Designing a minibinder against a DUF4411 domain-containing protein

How does a small protein grip a surface where aromatic rings, charged side chains and an exposed strand lie close together? Covering the greasy parts releases water, but each polar group buried along the way needs a new partner. That is the problem posed by this site on a DUF4411 domain-containing protein from the unclassified Parcubacteria group.

The target sequence: MTRPTSTESVYVIDTNILIGFDIWHPFKNCPDFWVKLESAIKDGKVILLDVVVDEVRPYNLGLTKWLKKQKDNGLIIKISDEVREEAVRINNQYKMINQNTGNSIADTYVIAFALLNGVGIFTRESPRKYSNQLYKIPDVCDKFGIAYKRSPAEIMSFIGINSINYT

The starting binder, 84 residues long: MKKKKVKEFPEEEIEELWRELVASLLNSKTLTPEEYELMEKEYEKFEDDVYDAYKNNGGISFETLQKFFNKFKKKIKKILKKRK

A model of the two together, with the target as the first chain:
């Protein structure tokens, strides 16, 4: 077995995808989306990491409350020391972290988790435009053969949503 | 009331503008996945414009942010008009 190609059944989400979910699916207007996302997490189809949750700013009351519920229900996965070590190796090989800000540290953990566990990644990041830029999640996924989805339609279909209803 | 130059990227202001748009234009609507992708692509262009202006000028005024957001809002209205 050369690569974890069974990733079509399980995906870990990055911080940008979670923020995008909150923006496009306000809790007031789109409660069904959050019910379906929670079901996908409970079923083990979608993975939510502690390092991703920790990057979410607390000013979004709906998202903060929902995340606390997932944490209280034991549905947020704490990354292991093995994942942390792999993230260091990944960043040494494909530099992602901005030295001045520390930005993208969680991205290295997401990729390390996906690599070590043979799962895919949901991300909103685009590949970098120029080779002198820091590596983005799609760029690194391509290097390791990690499956990823960026399309909202593909992500919605995966969690069982065929249309976006604003009520 | 005069606003001072915004020193941080205006995430909260953008989210408030977006939530107002959802309430006014998208409320009670159902989007196809194709419509959603078109709208998300237009939102990405809007964010890129804001980020570029912010980086180039060391901040962004609410007037300039509103100008970019109104351009995006017109694109959303156009997508919605194509359905009927």
């Amino acid at each position: 077995m050369t690569r974890p190609t069974s990733t079509e059944s399980v995906y870990v989400i990055d911080t940008n995808i979670l923020i995008g979910f909150d923006i496009w699916h306000p809790f007031k207007n789109c409660p069904d989306f959050w019910v379906k996302l929670e079901s996908a997490i409970k079923d083990g189809k979608v993975i939510l990491l502690d390092v991703v949750v920790d990057e979410v700013r607390p000013y979004n009351l709906g998202l903060t409350k929902w995340l606390k519920k997932q944490k209280d229900n034991g549905l947020i996965i704490k990354i292991s020391d093995e994942v942390r070590e792999e993230a260091v190796r990944i960043n040494n090989q494909y530099k992602m972290i901005n030295q001045n800000t520390g930005n993208s540290i969680a991205d290295t953990y997401v990729i390390a988790f996906a690599l070590l566990n043979g799962v895919g990644i949901f991300t909103r990041e685009s590949p970098r435009k120029y080779s002198n830029q820091l590596y983005k999640i799609p760029d690194v996924c391509d290097k390791f053969g990690i499956a990823y989805k960026r399309s909202p339609a593909e992500i919605m279909s995966f969690i069982g949503i065929n249309s976006i209803n604003y009520t | 009331m005069k606003k001072k130059k915004v020193k941080e990227f205006p995430e909260e202001e953008i989210e408030e503008l977006w939530r107002e748009l959802v309430a006014s234009l998208l409320n009670s609507k159902t989007l196809t996945p194709e419509e959603y992708e078109l709208m998300e692509k237009e939102y990405e262009k809007f964010e890129d414009d804001v980020y570029d202006a912010y980086k180039n000028n060391g901040g962004i005024s609410f007037e300039t942010l509103q100008k970019f957001f109104n351009k995006f809002k017109k694109k959303i209205k156009k997508i919605l008009k194509k359905r009927k």

Every verdict on binding comes from a predicted interface, so structures and outcomes alike are computed, not measured. Each variant is compared with its parent, the best design so far.

Q: What does E40P do in the binder's second helix?

A: It is predicted to be harmless. Glu40 lies against target Trp24 and Pro152 and pairs with target Arg124. Proline keeps only the Trp24 contact, but binder Glu44 picks up the salt bridge, perhaps compensating. The parent stays.

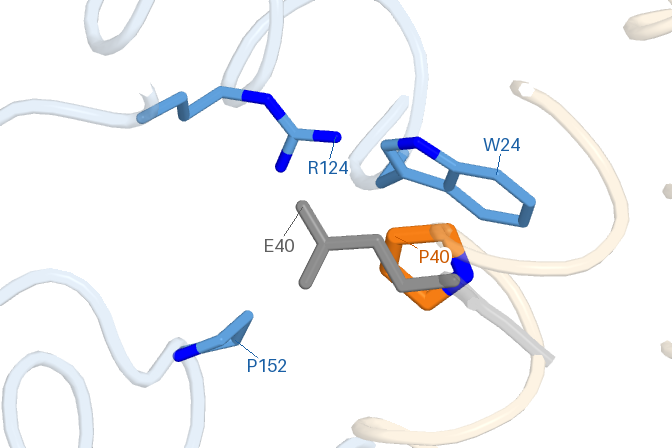
E40P beside target Trp24, Arg124 and Pro152, with the old side chain gray, the new one orange and target residues blue. Throughout, dashed lines are the polar contacts of just the one model drawn; a bond that most other predictions lack is treated as absent in the text.

Q: What about shortening an acid in the first helix, with E15D?

A: Predicted affinity holds about level, and the parent is retained. Glu15 rests on target Tyr59, whereas aspartate only grazes target Asn60, suggesting that the original contact contributes little.

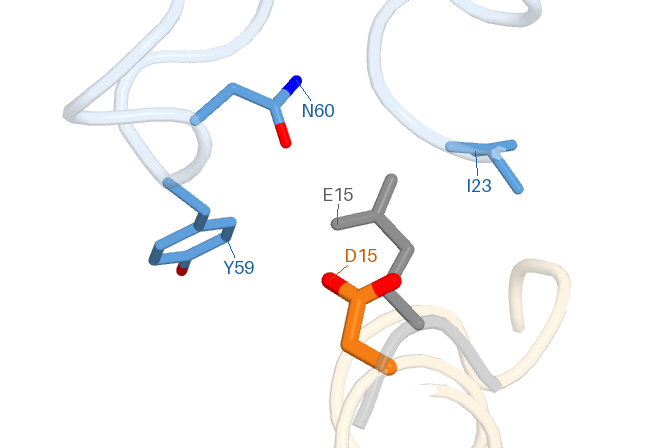
E15D with target Ile23, Tyr59 and Asn60.

Q: How does W18D, in the same helix, fare?

A: Predicted affinity rises, making this the new parent. Trp18 leans on target Ile23 and Trp24 and hydrogen-bonds to the Ile23 backbone, while aspartate scarcely reaches Ile23. Those losses do not explain a gain. Removing the bulky ring may let the binder settle differently, since its Leu26 now meets target Trp24 and its Glu37 presses against target Ser151.

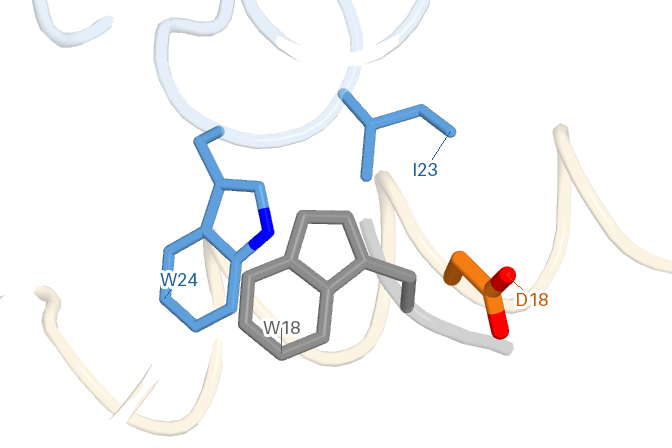
W18D with target Ile23 and Trp24.

Q: What follows from L26I, an isomer swap late in the first helix?

A: Predicted affinity falls steeply, so the parent stands. Leu26 touches target Trp24 and Tyr166, but the variant cannot be placed reliably on the target. Isoleucine branches nearer the backbone, which may suit neither the helix nor the space beside those rings.

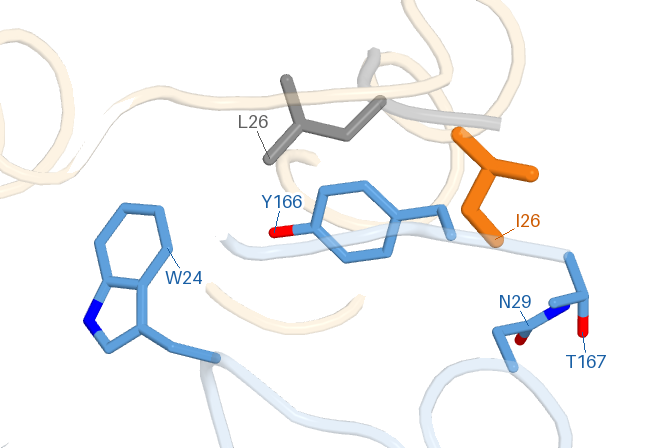
L26I with target Trp24, Asn29, Tyr166 and Thr167.

Q: And if L26I comes with L31Y, in the binder's strand?

A: The pair is predicted to be very harmful and is dropped. Leu31 normally pairs its backbone with target Ile164 and sets its side chain against Ile164 and Tyr166. No dependable complex emerges, and because L26I does that alone, tyrosine's effect is unknown.

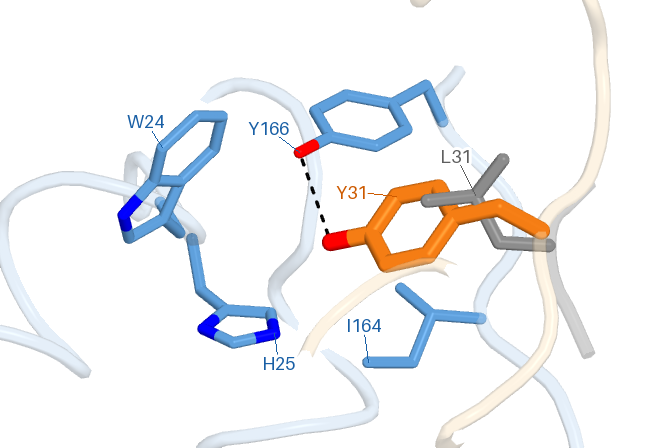
L31Y with target Trp24, His25, Ile164 and Tyr166.

Q: What happens when D18N removes a charge from the first helix?

A: The mutation is predicted to be harmless, with no gain, so Asp18 stays. Asparagine makes fuller contact with target Ile23 than aspartate does. Negative charge therefore seems unnecessary at this position.

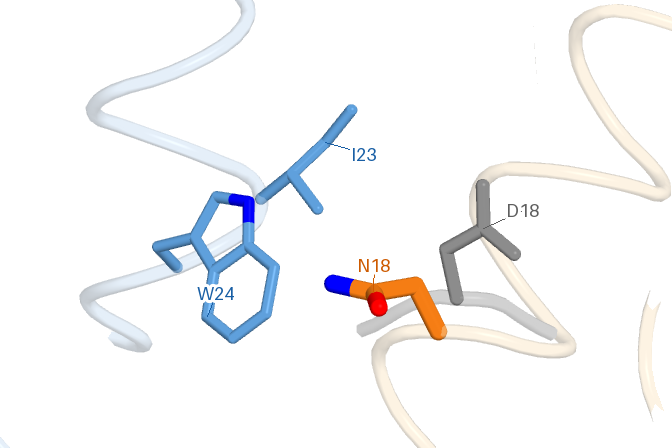
D18N with target Ile23 and Trp24.

Q: How about T32D in the loop after the strand, together with E40K?

A: Predicted affinity falls sharply, and neither is kept. In the parent, Thr32 brushes target Asn162 and Ile164, and Glu40 pairs with target Arg124. The variant's placement is uncertain. Lysine may repel that arginine, but the two mutations cannot be separated.

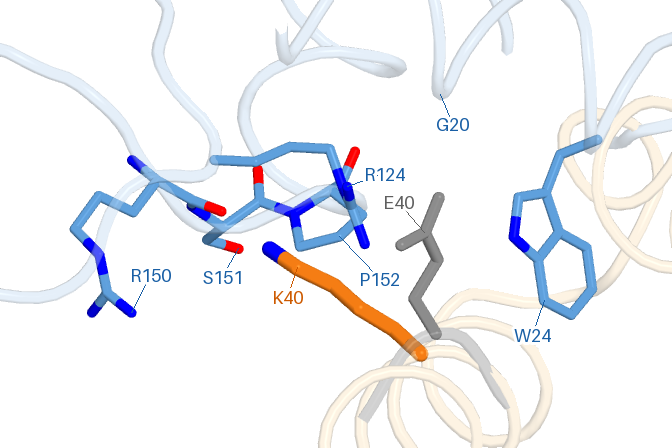
E40K, laid onto the parent's pose, with target residues including Trp24, Arg124, Arg150 and Pro152.

Q: What do E15Q in the first helix and L31I in the strand do together?

A: They are predicted to be helpful, and both enter the parent. Gln15 settles against target Ile23, which Glu15 hardly reaches, and binder Arg19 gains packing against target Asp22. Ile31 preserves leucine's backbone bond and its contacts with target Ile164 and Tyr166. Isoleucine generally suits strands, though neither mutation can claim the credit alone.

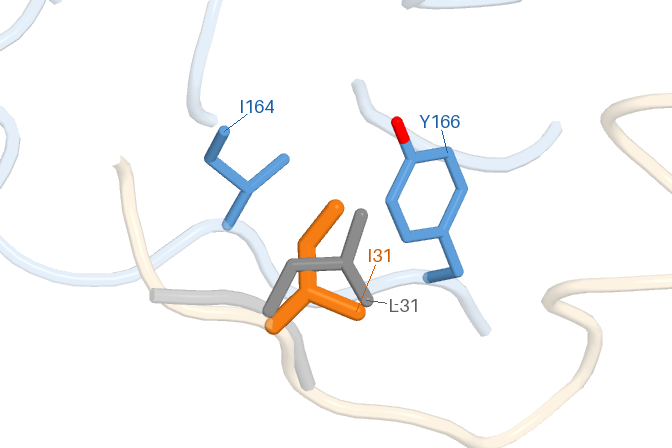
L31I with target Ile164 and Tyr166.

Q: Where do V22T in the first helix and S28G in the strand lead?

A: Predicted affinity falls, leaving the parent in place. Val22 touches target Trp24, whereas threonine meets target Pro26 and Asn29, and binder Glu12, Gln15 and Arg19 lose their former packing. Gly28 keeps serine's backbone bond to target Tyr166. Either added polarity near the tryptophan or a floppier strand could be responsible.

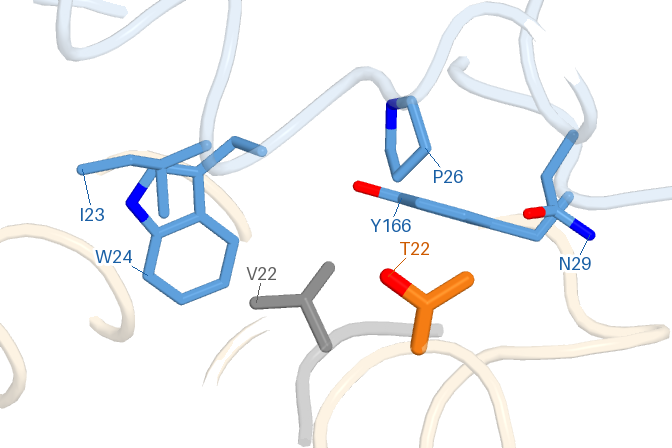
V22T with target Ile23, Trp24, Pro26, Asn29 and Tyr166.

Q: What is the effect of E40D, which shortens a second-helix side chain by one carbon?

A: It is predicted to be very harmful and is discarded. Aspartate retains the hydrogen bond to target Trp24 and the salt bridge to Arg124, but loses glutamate's packing against Trp24 and Pro152. Binder Glu37 also lets go of target Ala153. Nonpolar contact may matter more than charge here.

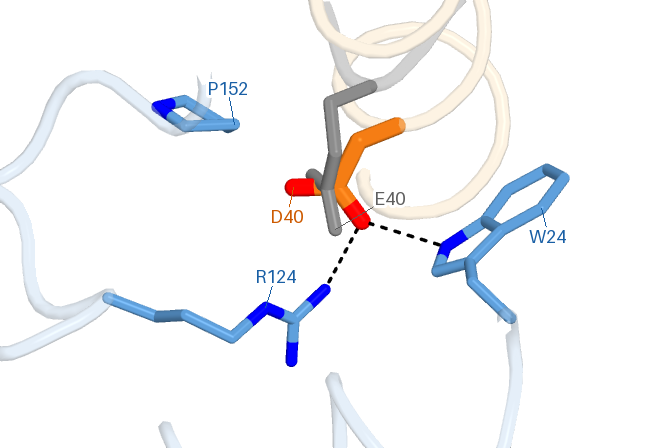
E40D with target Trp24, Arg124 and Pro152.

Q: What if the strand mutation K29Q accompanies E40D?

A: Predicted affinity falls, and the parent remains. Gln29 keeps lysine's backbone bond to target Tyr166. Asp40 holds its polar contacts and reaches target Pro152, and binder Glu44 pairs with target Arg124, which may soften the loss. Packing between position 40 and target Trp24 is still missing.

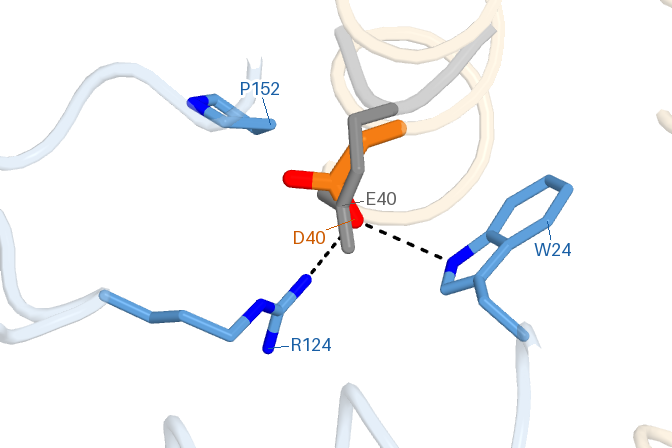
E40D in the double variant, with target Trp24, Arg124 and Pro152.

Q: How does the reversal Q15E fare alongside E37M in the second helix?

A: This variant is predicted to be strongly harmful and is set aside, with no trustworthy bound arrangement. The parent's Gln15 touches target Ile23, while Glu37 lies along target Ser151, Pro152 and Ala153, hydrogen-bonding to Ser151 and the Ala153 backbone. Methionine cannot replace those bonds, a plausible cause that is not tested alone.

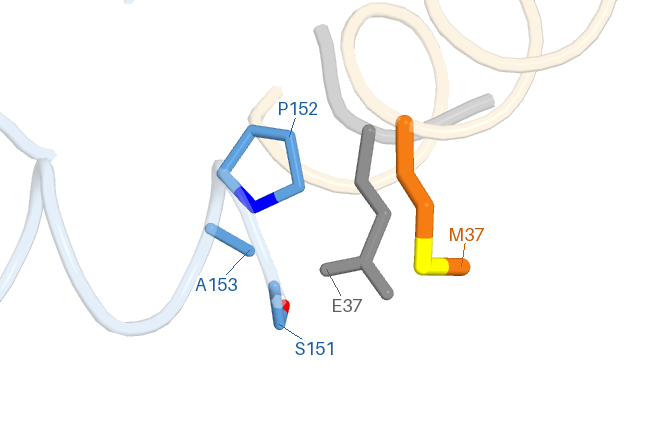
E37M with target Ser151, Pro152 and Ala153.

Q: What comes of R19H in the first helix plus I31F in the strand?

A: Predicted affinity falls a long way, and both are rejected. The modelled complex is too uncertain to read. Histidine may forfeit Arg19's salt bridge with target Asp22, or phenylalanine may crowd the spot where Ile31 meets target Ile164 and Tyr166.

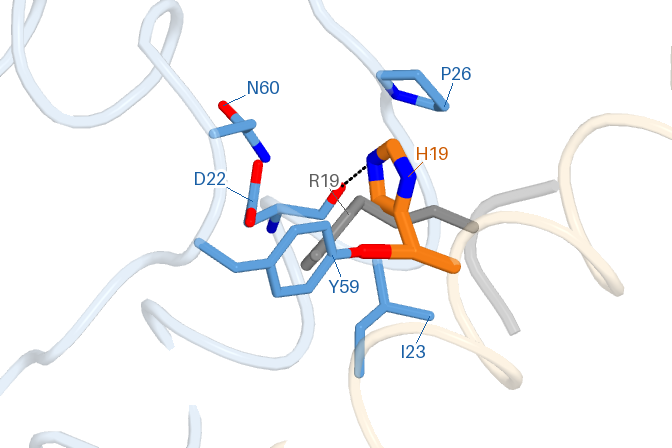
R19H with target Asp22, Ile23, Pro26, Tyr59 and Asn60.

Q: And E12Q, early in the first helix?

A: It is predicted to be harmful, so Glu12 stays. Both side chains rest on target Tyr59, so that contact does not explain the result. Elsewhere, binder Arg19 loses packing against target Asp22, while binder Glu44 gains a hydrogen bond to target Ser126.

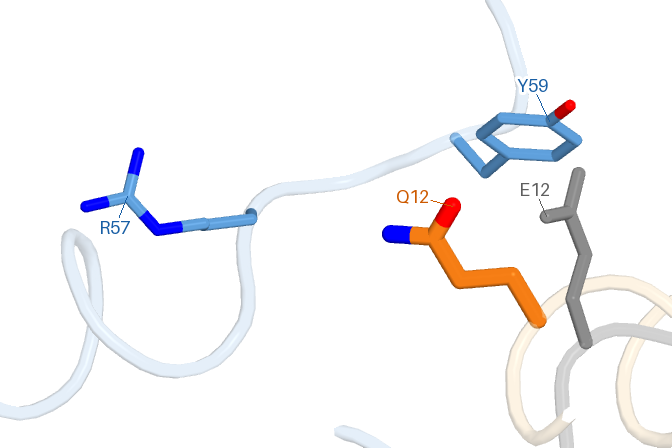
E12Q with target Arg57 and Tyr59.

Q: What happens with D18E in the first helix and E40I in the second?

A: Predicted affinity rises greatly, and this variant becomes the parent. Glu18 lies against target Ile23, which aspartate only skims. Ile40 gives up glutamate's polar bonds but still covers target Trp24 and Pro152, and binder Glu44 replaces Glu40 and Glu47 as the partner of target Arg124. A greasy side chain probably suits those rings, though the gain belongs to both mutations together.

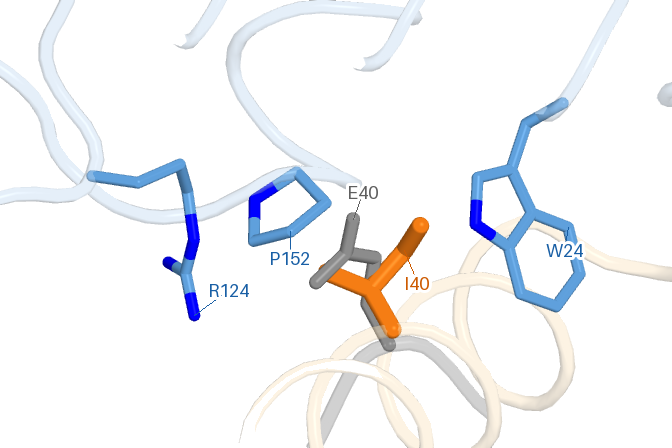
E40I with target Trp24, Arg124 and Pro152.

Q: How does this parent respond to E12Q with I40D?

A: The combination is predicted to be harmful and is not adopted. Gln12 has no lasting contact with target Tyr59. Asp40 takes target Arg124 from binder Glu44 and touches target Pro152, but loses Trp24. Either mutation could contribute.

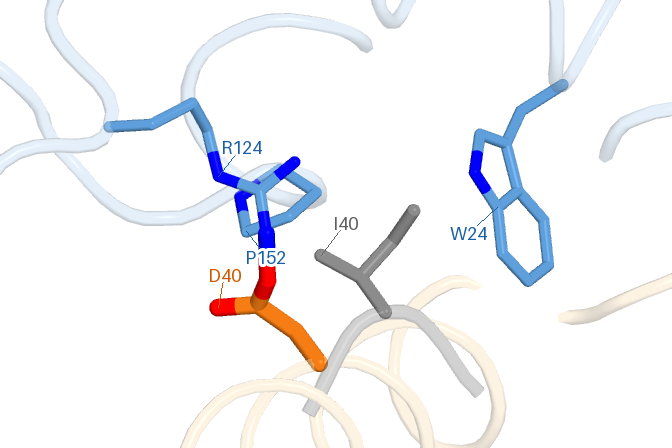
I40D with target Trp24, Arg124 and Pro152.

Q: What about K29Q with I40D?

A: Predicted affinity falls, and the parent is unchanged. Gln29 preserves the backbone bond to target Tyr166. Asp40 pairs with target Arg124 and hydrogen-bonds to Trp24 without covering its ring, again suggesting that polar bonds do not make up for that packing.

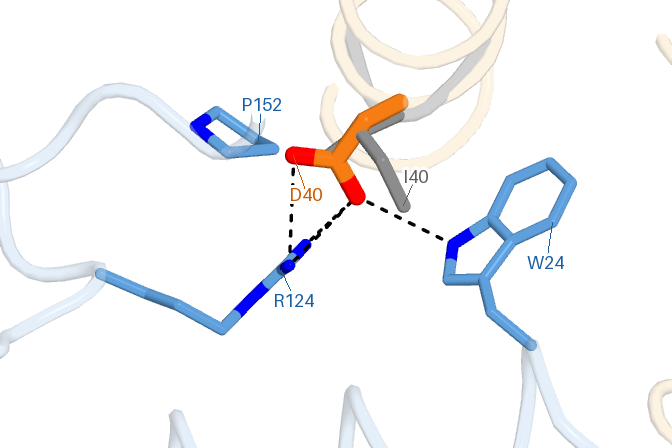
I40D in the variant carrying K29Q, with target Trp24, Arg124 and Pro152.

The best design overall is the variant that introduces D18E and E40I. It differs from the start by E15Q, W18E, L31I and E40I, with a confidently modelled interface and much higher predicted affinity.

Its sequence: MKKKKVKEFPEEEIQELERELVASLLNSKTITPEEYELMIKEYEKFEDDVYDAYKNNGGISFETLQKFFNKFKKKIKKILKKRK

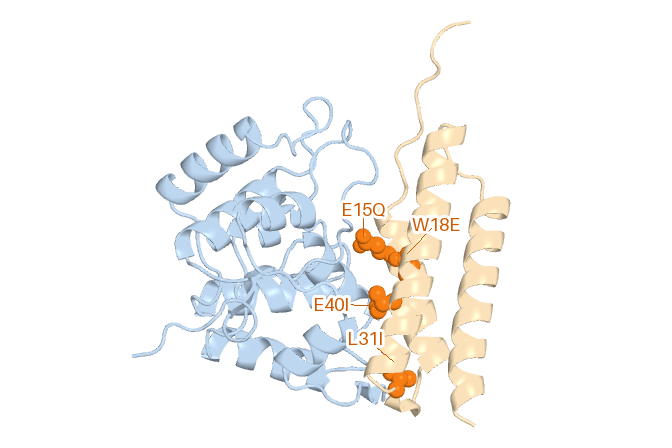
The whole final complex, with the target pale blue, the binder pale orange and side chains that differ from the start as orange spheres.

So what does this target want? The predictions favor nonpolar cover for target Trp24, supplied by binder Val22, Leu26, Tyr36, Met39, Ile40, Tyr43 and Phe72. Beside it, binder positions 28, 29 and 31 pair their backbones with target Tyr166 and Ile164, with isoleucine or leucine at 31. Around this core, they favor binder Glu12 at target Tyr59, Gln15 and Glu18 at target Ile23, Arg19 at target Asp22, Glu37 at target Ser151 and Ala153, and Glu44 at target Arg124, although many of these are never tested singly.

On the binder, the predictions argue against tryptophan at 18, isoleucine at 26, glutamine at 12 and aspartate at 40. Lysine at 40, aromatics at 31, methionine at 37, histidine at 19, threonine at 22, glycine at 28 and aspartate at 32 also deserve caution, though each appears only alongside another mutation.